The target is human FERM and PDZ domain-containing protein 2 (FRMPD2).

Target sequence: RDLCVVLLNGQHLEVKCDVESTVGAVFNAVTSFANLEELTYFGLAYMKSKEFFFLDSETRLCKIAPEGWREQPQKTSMNTFTLFLRIKFFVSHYGLLQHSLTRHQFYLQLRKDILEERLYCNEEILLQLGVLALQAEFGNYPKEQVESKPYFHVEDYIPASLIERMTALRVQVEVSEMHRLSSALWGEDAELKFLRVTQQLPEYGVLVHQVFSEKRRPEEEMALGICAKGVIVYEVKNNSRIAMLRFQWRETGKISTYQKKFTITSSVTGKKHTFVTDSAKTSKYLLDLCSAQHGFNAQMG

Starting nanobody, numbered sequentially along the chain: EVQLVESGGGLVQPGGSLTLSCAASGFTFSEQRLAWYRQAPGKKRELVAYITSYGSTVYMDSVKGRFTISRDNAKNSVYLQMNSLRAEDTAVYYCAKEVGWQVATGTYEYDYWGQGTLVTVSS

In silico complex, binder last:
Amino acid sequence: RDLCVVLLNGQHLEVKCDVESTVGAVFNAVTSFANLEELTYFGLAYMKSKEFFFLDSETRLCKIAPEGWREQPQKTSMNTFTLFLRIKFFVSHYGLLQHSLTRHQFYLQLRKDILEERLYCNEEILLQLGVLALQAEFGNYPKEQVESKPYFHVEDYIPASLIERMTALRVQVEVSEMHRLSSALWGEDAELKFLRVTQQLPEYGVLVHQVFSEKRRPEEEMALGICAKGVIVYEVKNNSRIAMLRFQWRETGKISTYQKKFTITSSVTGKKHTFVTDSAKTSKYLLDLCSAQHGFNAQMG
Amino acid sequence: EVQLVESGGGLVQPGGSLTLSCAASGFTFSEQRLAWYRQAPGKKRELVAYITSYGSTVYMDSVKGRFTISRDNAKNSVYLQMNSLRAEDTAVYYCAKEVGWQVATGTYEYDYWGQGTLVTVSS
């Protein structure tokens, strides 16, 4: 049986496996192929509604595969099974990563998350990150460049929402000017500066999932951000997240679930904060994700 | 609405074996951690073993190698196979279901809905 694993560099890797194979077996094959040695930060995830959901290594592939994948060994559009190699645990400082290949994977994911608008920051920082990605790929501004003539595709470096607000022409001009004025950087050095900038963002290392208010209105969208430091509660409006509450692990007594409901109980006040998810499976997943992130925080930063 | 019904307890001699069963309903059994607790006379309830939705198991030290927890998702049931029973295993055994996660200890919280099943180990 075949499944596709999308790597952070954009490569689609076809993995041959038995129908009884586990997620862990695929993970080992993929990370071995990619020559990754620092494996504790990574996991395999599936995508649902533009969100990534990480899988436990013991999960059998047949439990999560699309219909027909088991019965038909030949690949068809109906039985295509796709997983993603993603970073699940984010270190507080890139210097804690021992291998340059691991730092490169962090760079690739953070860049992709910026471009695909999973990681938000202000306009000035978005332009700065775009320039750093240009420098990582091309180095210095081209010496014989005609001003305002494009040498890169803006959509490869700047998120679509910013391009729409500024126009493609203005983005191209602004990024080019910033590149021209920038210090000489290339390759890994530019990637490290990208990492340095992104690790300072409030949403760095925050895994965001859609939830809904139990009390306010069933249509009102909210989100939970789960990370090494705790849980962030967001109100979501117009594709924008506003942090409403923050629960550090020290301030959190317990997390509980009941059917589609996910509840955080404060250890400081005893107050309960309940959110509605799309399924009991999602509520359980979020609880397990909190446990995993707390465990990572206790071991490292 | 959640129900956990324990059975299989009884009187057994030291060194003997017994299998406890727990029939579950009112929740999505296949996605939940299940556990066995026990309470000896005059003692607090203690965790004996738990099993994850994927079948991974954890045991308290005093029962390792003697007890085996298992689950059958098709029958919505969890089992505790108890071998080489000792007098100190005498207790009321309770089936428990995951209800939360305690941050301070980093451990999952369980709760009970049944009356338990009495295991008596004596000659």
């Amino acid at each position: 049986r075949d499944l596709c694993v999308v790597l952070l560099n954009g490569q689609h890797l076809e993995v041959k496996c038995d129908v009884e194979s586990t997620v862990g077996a695929v993970f080992n094959a993929v990370t071995s192929f990619a020559n990754l040695e620092e494996l504790t930060y990574f996991g395999l995830a599936y995508m649902k509604s533009k969100e990534f959901f990480f899988l436990d290594s013991e999960t059998r592939l047949c439990k999560i595969a699309p219909e027909g994948w088991r019965e038909q060994p030949q690949k068809t559009s109906m039985n295509t099974f796709t997983l993603f190699l993603r970073i699940k645990f984010f270190v507080s400082h890139y210097g804690l990563l021992q291998h340059s290949l691991t730092r490169h994977q962090f760079y690739l994911q953070l860049r992709k998350d910026i471009l695909e608008e999973r990681l938000y920051c202000n306009e000035e920082i978005l332009l700065q990150l775009g320039v750093l990605a240009l420098q990582a790929e091309f180095g210095n501004y081209p010496k014989e460049q005609v001003e305002s003539k494009p040498y890169f595709h803006v959509e490869d470096y700047i998120p679509a929402s910013l391009i729409e607000r500024m126009t493609a022409l203005r983005v191209q001009v602004e990024v080019s000017e910033m590149h021209r004025l920038s210090s000489a950087l290339w390759g890994e050095d530019a990637e490290l500066k990208f990492l340095r900038v992104t690790q300072q963002l409030p949403e760095y290392g925050v895994l965001v999932h859609q939830v809904f208010s139990e009390k306010r209105r069933p249509e009102e969208e909210m989100a939970l951000g789960i990370c090494a430091k705790g849980v962030i509660v967001y109100e979501v409006k117009n594709n924008s997240r506003i942090a409403m509450l923050r629960f550090q692990w020290r301030e959190t007594g317990k997390i509980s679930t009941y059917q589609k409901k996910f509840t955080i109980t404060s250890s400081v006040t005893g107050k309960k904060h309940t959110f509605v998810t799309d399924s009991a499976k999602t509520s359980k997943y979020l609880l397990d994700l909190c446990s995993a992130q707390h465990g990572f925080n206790a071991q490292m930063g | 609405e959640v129900q956990l019904v324990e059975s299989g307890g009884g009187l057994v001699q030291p060194g003997g074996s017994l299998t406890l069963s727990c029939a579950a309903s009112g929740f999505t059994f296949s996605e939940q951690r299940l556990a066995w607790y026990r309470q000896a006379p005059g003692k607090k309830r203690e965790l004996v073993a738990y099993i994850t939705s994927y079948g991974s198991t954890v045991y308290m030290d005093s029962v390792k190698g003697r007890f085996t927890i298992s689950r059958d998702n098709a029958k919505n049931s969890v089992y505790l196979q108890m071998n080489s029973l000792r007098a100190e295993d005498t207790a009321v055994y309770y089936c428990a279901k995951e209800v939360g996660w305690q941050v301070a200890t980093g451990t999952y919280e369980y709760d009970y809905w049944g009356q338990g099943t009495l295991v008596t180990v004596s000659s």

Every structure and outcome here is a computed prediction, and none is a measurement.

## Variant 1: V99A/W101T/V103M

All three changes fall in CDR3, where V99, W101 and V103 make backbone hydrogen bonds with target T257, I255 and G253, respectively. W101 also lies against target W249, L287, S291 and H294, and V103 against W249 and T252.

The variant ranks far worse than the start, which remains the parent. No reliable pose emerges. Losing the large aromatic side chain is a plausible cause, but the three changes cannot be separated.

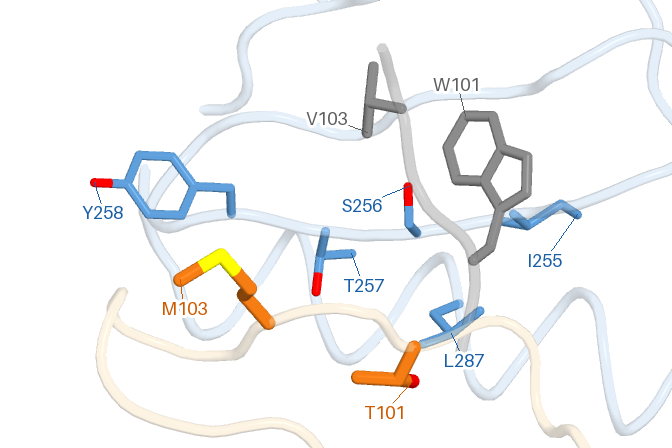
W101T/V103M near target I255, T257 and L287, with the old binder overlaid on the new pose, old side chains gray, new ones orange and target residues blue. These views use one predicted model apiece and draw its polar contacts as dashes; a bond that most other predictions lack is treated as absent in the text.

## Variant 2: E31W/R33A/W101Y

In CDR1, E31 rests against target K281, and R33 sits near the similarly charged target K284. In CDR3, W101 covers the target patch around L287, S291 and H294.

Predicted affinity decreases sharply. The binder cannot be placed with confidence, so the contacts do not reveal which change is responsible.

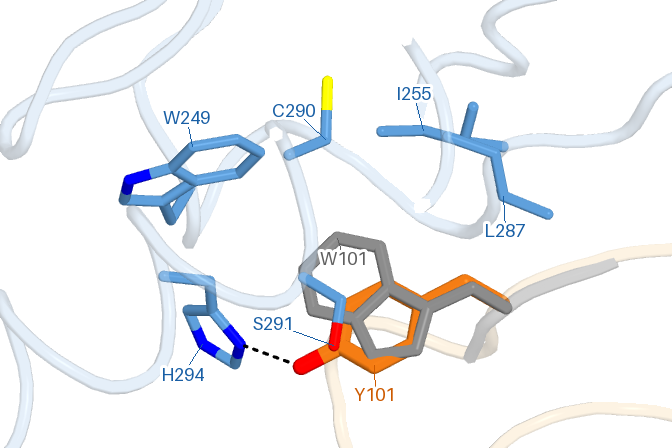
W101Y among target W249, I255, L287, S291 and H294.

## Variant 3: E31D/V103M/A104L

Binder E31 touches target K281, V103 meets target W249, T252 and G253, and its CDR3 neighbour A104 only grazes G253.

The modelled interaction gets stronger, and this becomes the parent. M103 keeps the backbone bond to target G253 and extends its packing to I255 and H294, while D31 and L104 make only glancing contact. Binder W101 gives up some packing but gains a hydrogen bond to H294. The longer, flexible methionine may fill this patch better, although no variant isolates it.

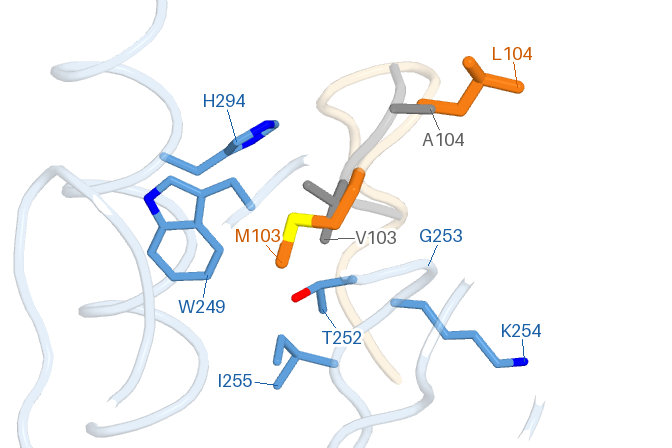
V103M/A104L beside target W249, G253, I255 and H294.

## Variant 4: G100T

G100 lies between two CDR3 residues that pair with the target strand, and it brushes target I255, S256 and L287.

This change is predicted to be severely damaging, and it leaves no dependable pose. A branched side chain probably lacks room here, or disfavours a backbone shape that glycine allows.

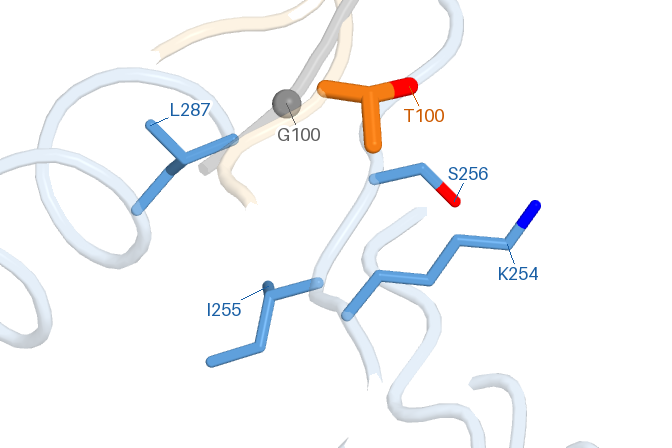
G100T next to target I255, S256 and L287.

## Variant 5: Q32Y

Q32 in CDR1 makes only marginal contact with target K284.

The variant ranks better and is carried forward. Y32 now lies against K284, and the likely benefit is a broad ring covering the hydrocarbon part of the lysine.

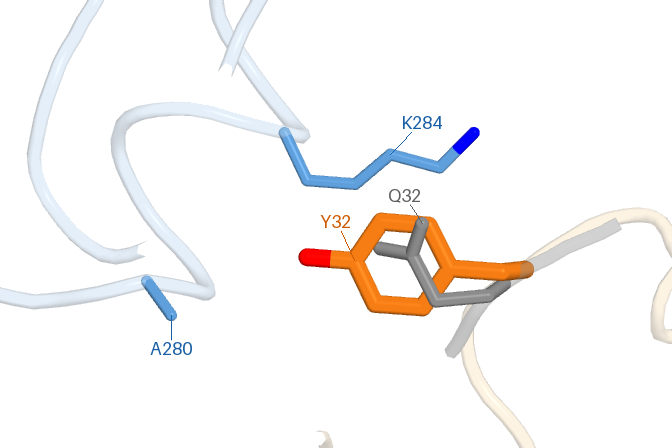
Q32Y with target A280 and K284.

## Variant 6: W101Y

In the current parent, W101 pairs with the backbone of target I255, touches S291 and hydrogen bonds to H294.

Tyrosine is predicted to be tolerated, with no clear gain, so tryptophan stays. Y101 keeps those interactions and adds packing against target L287 and H294, though binder Y54 loses hydrogen bonds. A smaller ring seems sufficient. That casts suspicion on the CDR1 changes in variant 2, although its parent is different.

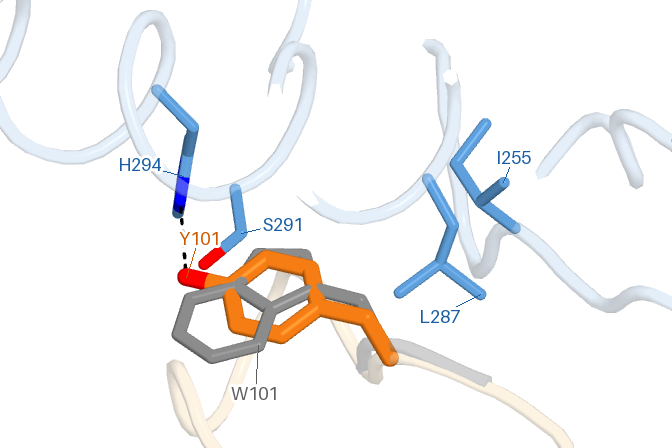
W101Y facing target I255, L287, S291 and H294.

## Variant 7: Y54R

Y54 in CDR2 lies across the target loop residues D56, E58 and T59, hydrogen bonding to D56 and T59.

Arginine is inferior by the score. It forms a salt bridge with D56 and retains the T59 hydrogen bond, but packs only against E58. Binder D31 also loses a salt bridge that it makes with target K281 in the parent. Even on an acidic loop, complementary charge apparently does not replace the ring's coverage.

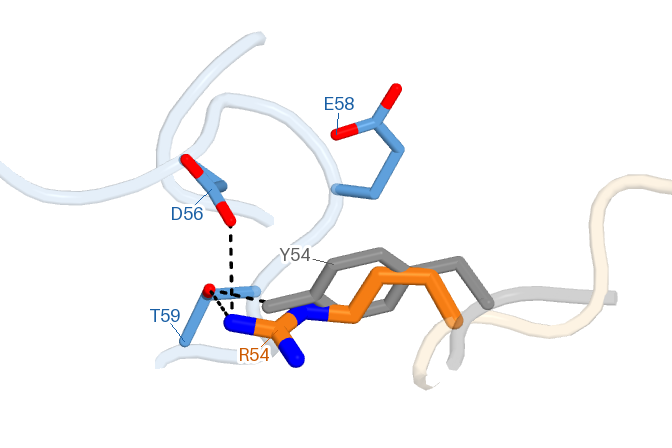
Y54R at target D56, E58 and T59.

## Variant 8: W101F

This change removes the ring nitrogen of binder W101, a residue that contacts target S291 and hydrogen bonds to H294.

Predicted affinity is essentially unchanged, and the parent is kept. F101 preserves the backbone pairing with target I255 and sits against L287, S291 and H294 without the hydrogen bond to H294. Since all three aromatics rank alike, the ring probably matters more than that bond.

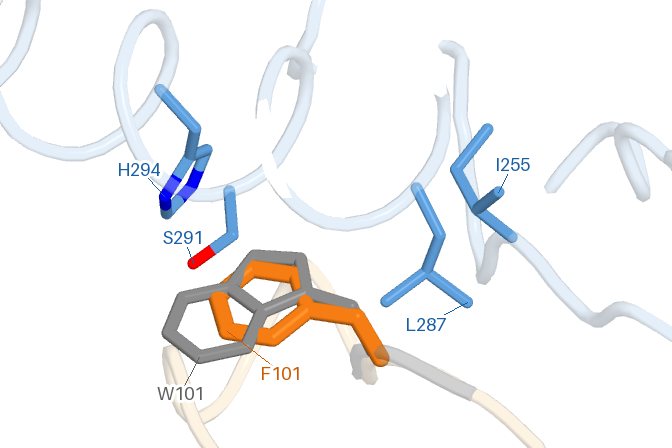
W101F alongside target I255, L287, S291 and H294.

## Variant 9: E109H

E109 in CDR3 forms a salt bridge with target K254.

The modelled interaction gets weaker. H109 finds no consistent partner on the target, presumably because a mostly neutral histidine gives up the charge attraction and supplies no packing in return.

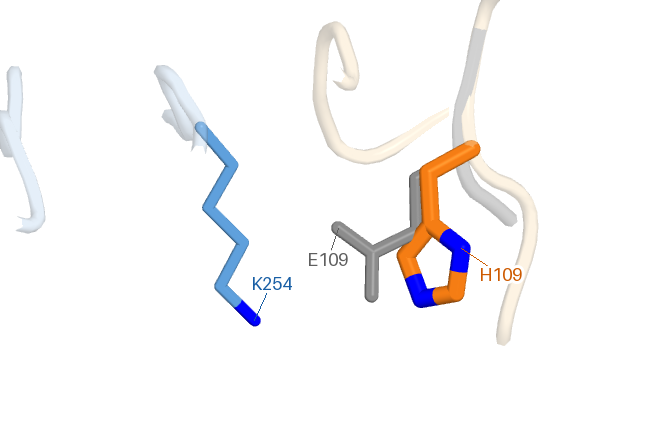
E109H and target K254.

## Variant 10: E98W

E98 in CDR3 lies along target K284 and forms a salt bridge with it, while also sitting close to the negatively charged target D288.

The variant ranks far worse, with no trustworthy pose. Any relief from repulsion by D288 is probably outweighed by the lost salt bridge, the added bulk or both.

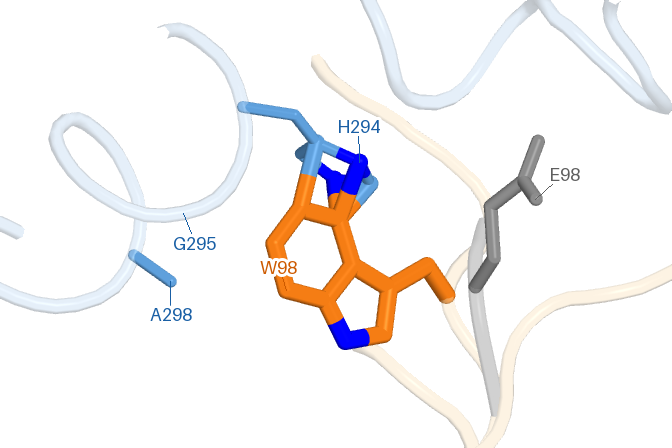
E98W with target H294, G295 and A298, the old binder overlaid on the new pose.

## Variant 11: E109Y

The parent still has E109, paired by charge with target K254.

Tyrosine is predicted to be advantageous, and the variant becomes the new parent. Y109 packs against K254, while binder Q102 eases off that lysine and Y54 loses its hydrogen bond to target D56. As at position 32, a ring along a lysine seems favourable. Tyrosine may reach a contact that the smaller histidine cannot hold.

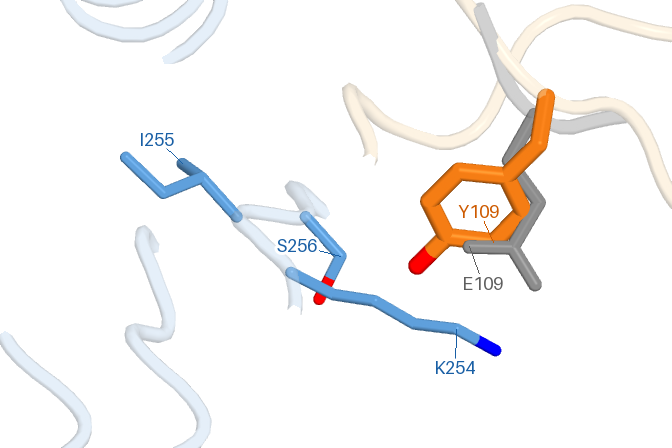
E109Y by target K254, I255 and S256.

## Variant 12: Q102E

Q102 in CDR3 now only skims target G253 and K254.

The variant ranks about level with the parent and is not retained. E102 leans on K254 without forming a salt bridge to it, which may be why the added charge brings little.

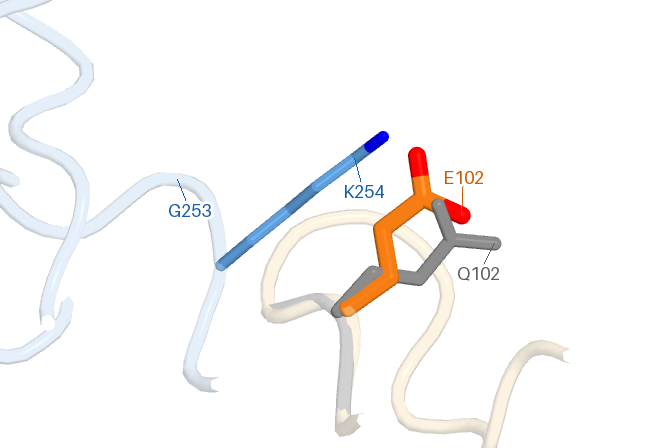
Q102E near target G253 and K254.

## Variant 13: Y109D

Binder Y109 rests on target K254, and this change swaps its ring for a short acidic side chain.

Predicted affinity decreases. D109 does form a salt bridge with K254, but the ring's packing is gone, and binder Y108 loses its packing on target L287. Both acids rank below tyrosine, suggesting that covering this lysine is worth more than pairing with its charge.

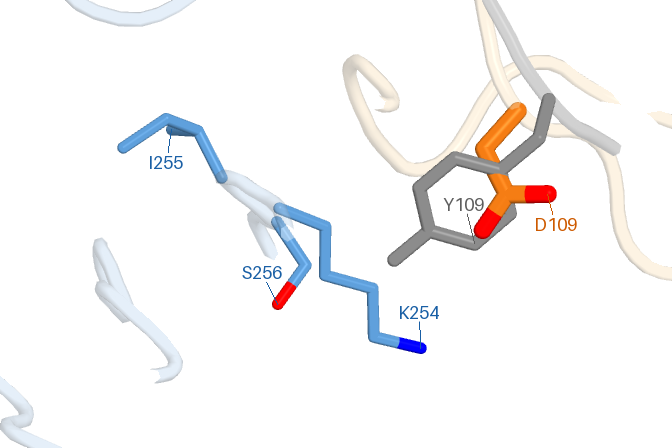
Y109D opposite target K254, I255 and S256.

## Variant 14: G106L

G106 in CDR3 has only faint contact with target H294.

Leucine ranks worse, so glycine stays. L106 gains packing against H294, so the contacts do not explain the result. The loop may depend on glycine's backbone freedom.

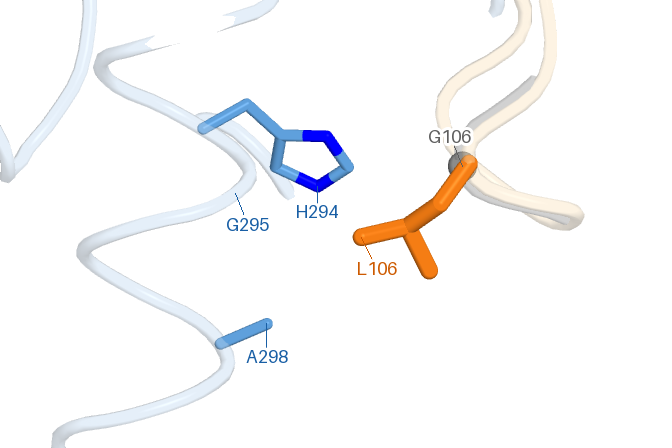
G106L beside target H294, G295 and A298.

## The best design and what the predictions favor

Variant 11 is the best overall. It carries E31D/Q32Y/V103M/A104L/E109Y, ranks far better than the start and has a confidently predicted interface.

Final sequence: EVQLVESGGGLVQPGGSLTLSCAASGFTFSDYRLAWYRQAPGKKRELVAYITSYGSTVYMDSVKGRFTISRDNAKNSVYLQMNSLRAEDTAVYYCAKEVGWQMLTGTYYYDYWGQGTLVTVSS

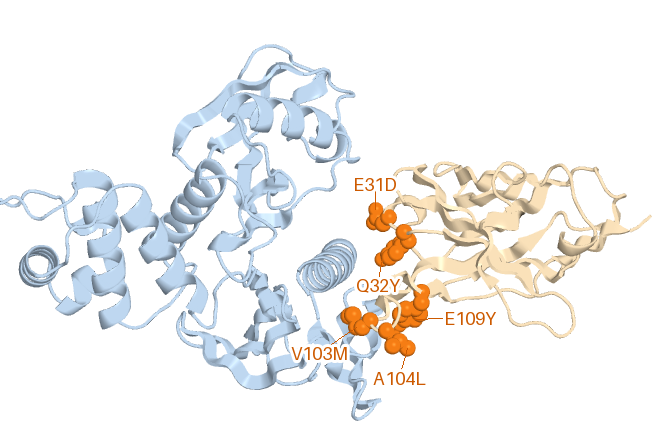
The final complex, with the target pale blue, the binder pale orange and side chains that differ from the start as orange spheres.

The predictions favor a CDR3 whose backbone pairs with target G253, I255 and T257 through binder positions 103, 101 and 99. Position 101 accepts tryptophan, tyrosine or phenylalanine. Methionine appears to suit 103, though it is only tested alongside other changes.

Around this core, the models prefer tyrosines: binder Y32 on target K284, Y109 on target K254, and Y54 on the target's acidic loop. Binder E98 supplies a salt bridge to K284, and the unvaried Y108 contacts target L287 and D288.

The predictions argue against bulk at binder position 98, replacing the glycines at 100 and 106 with larger residues, and trading the rings at 54 or 109 for salt bridges.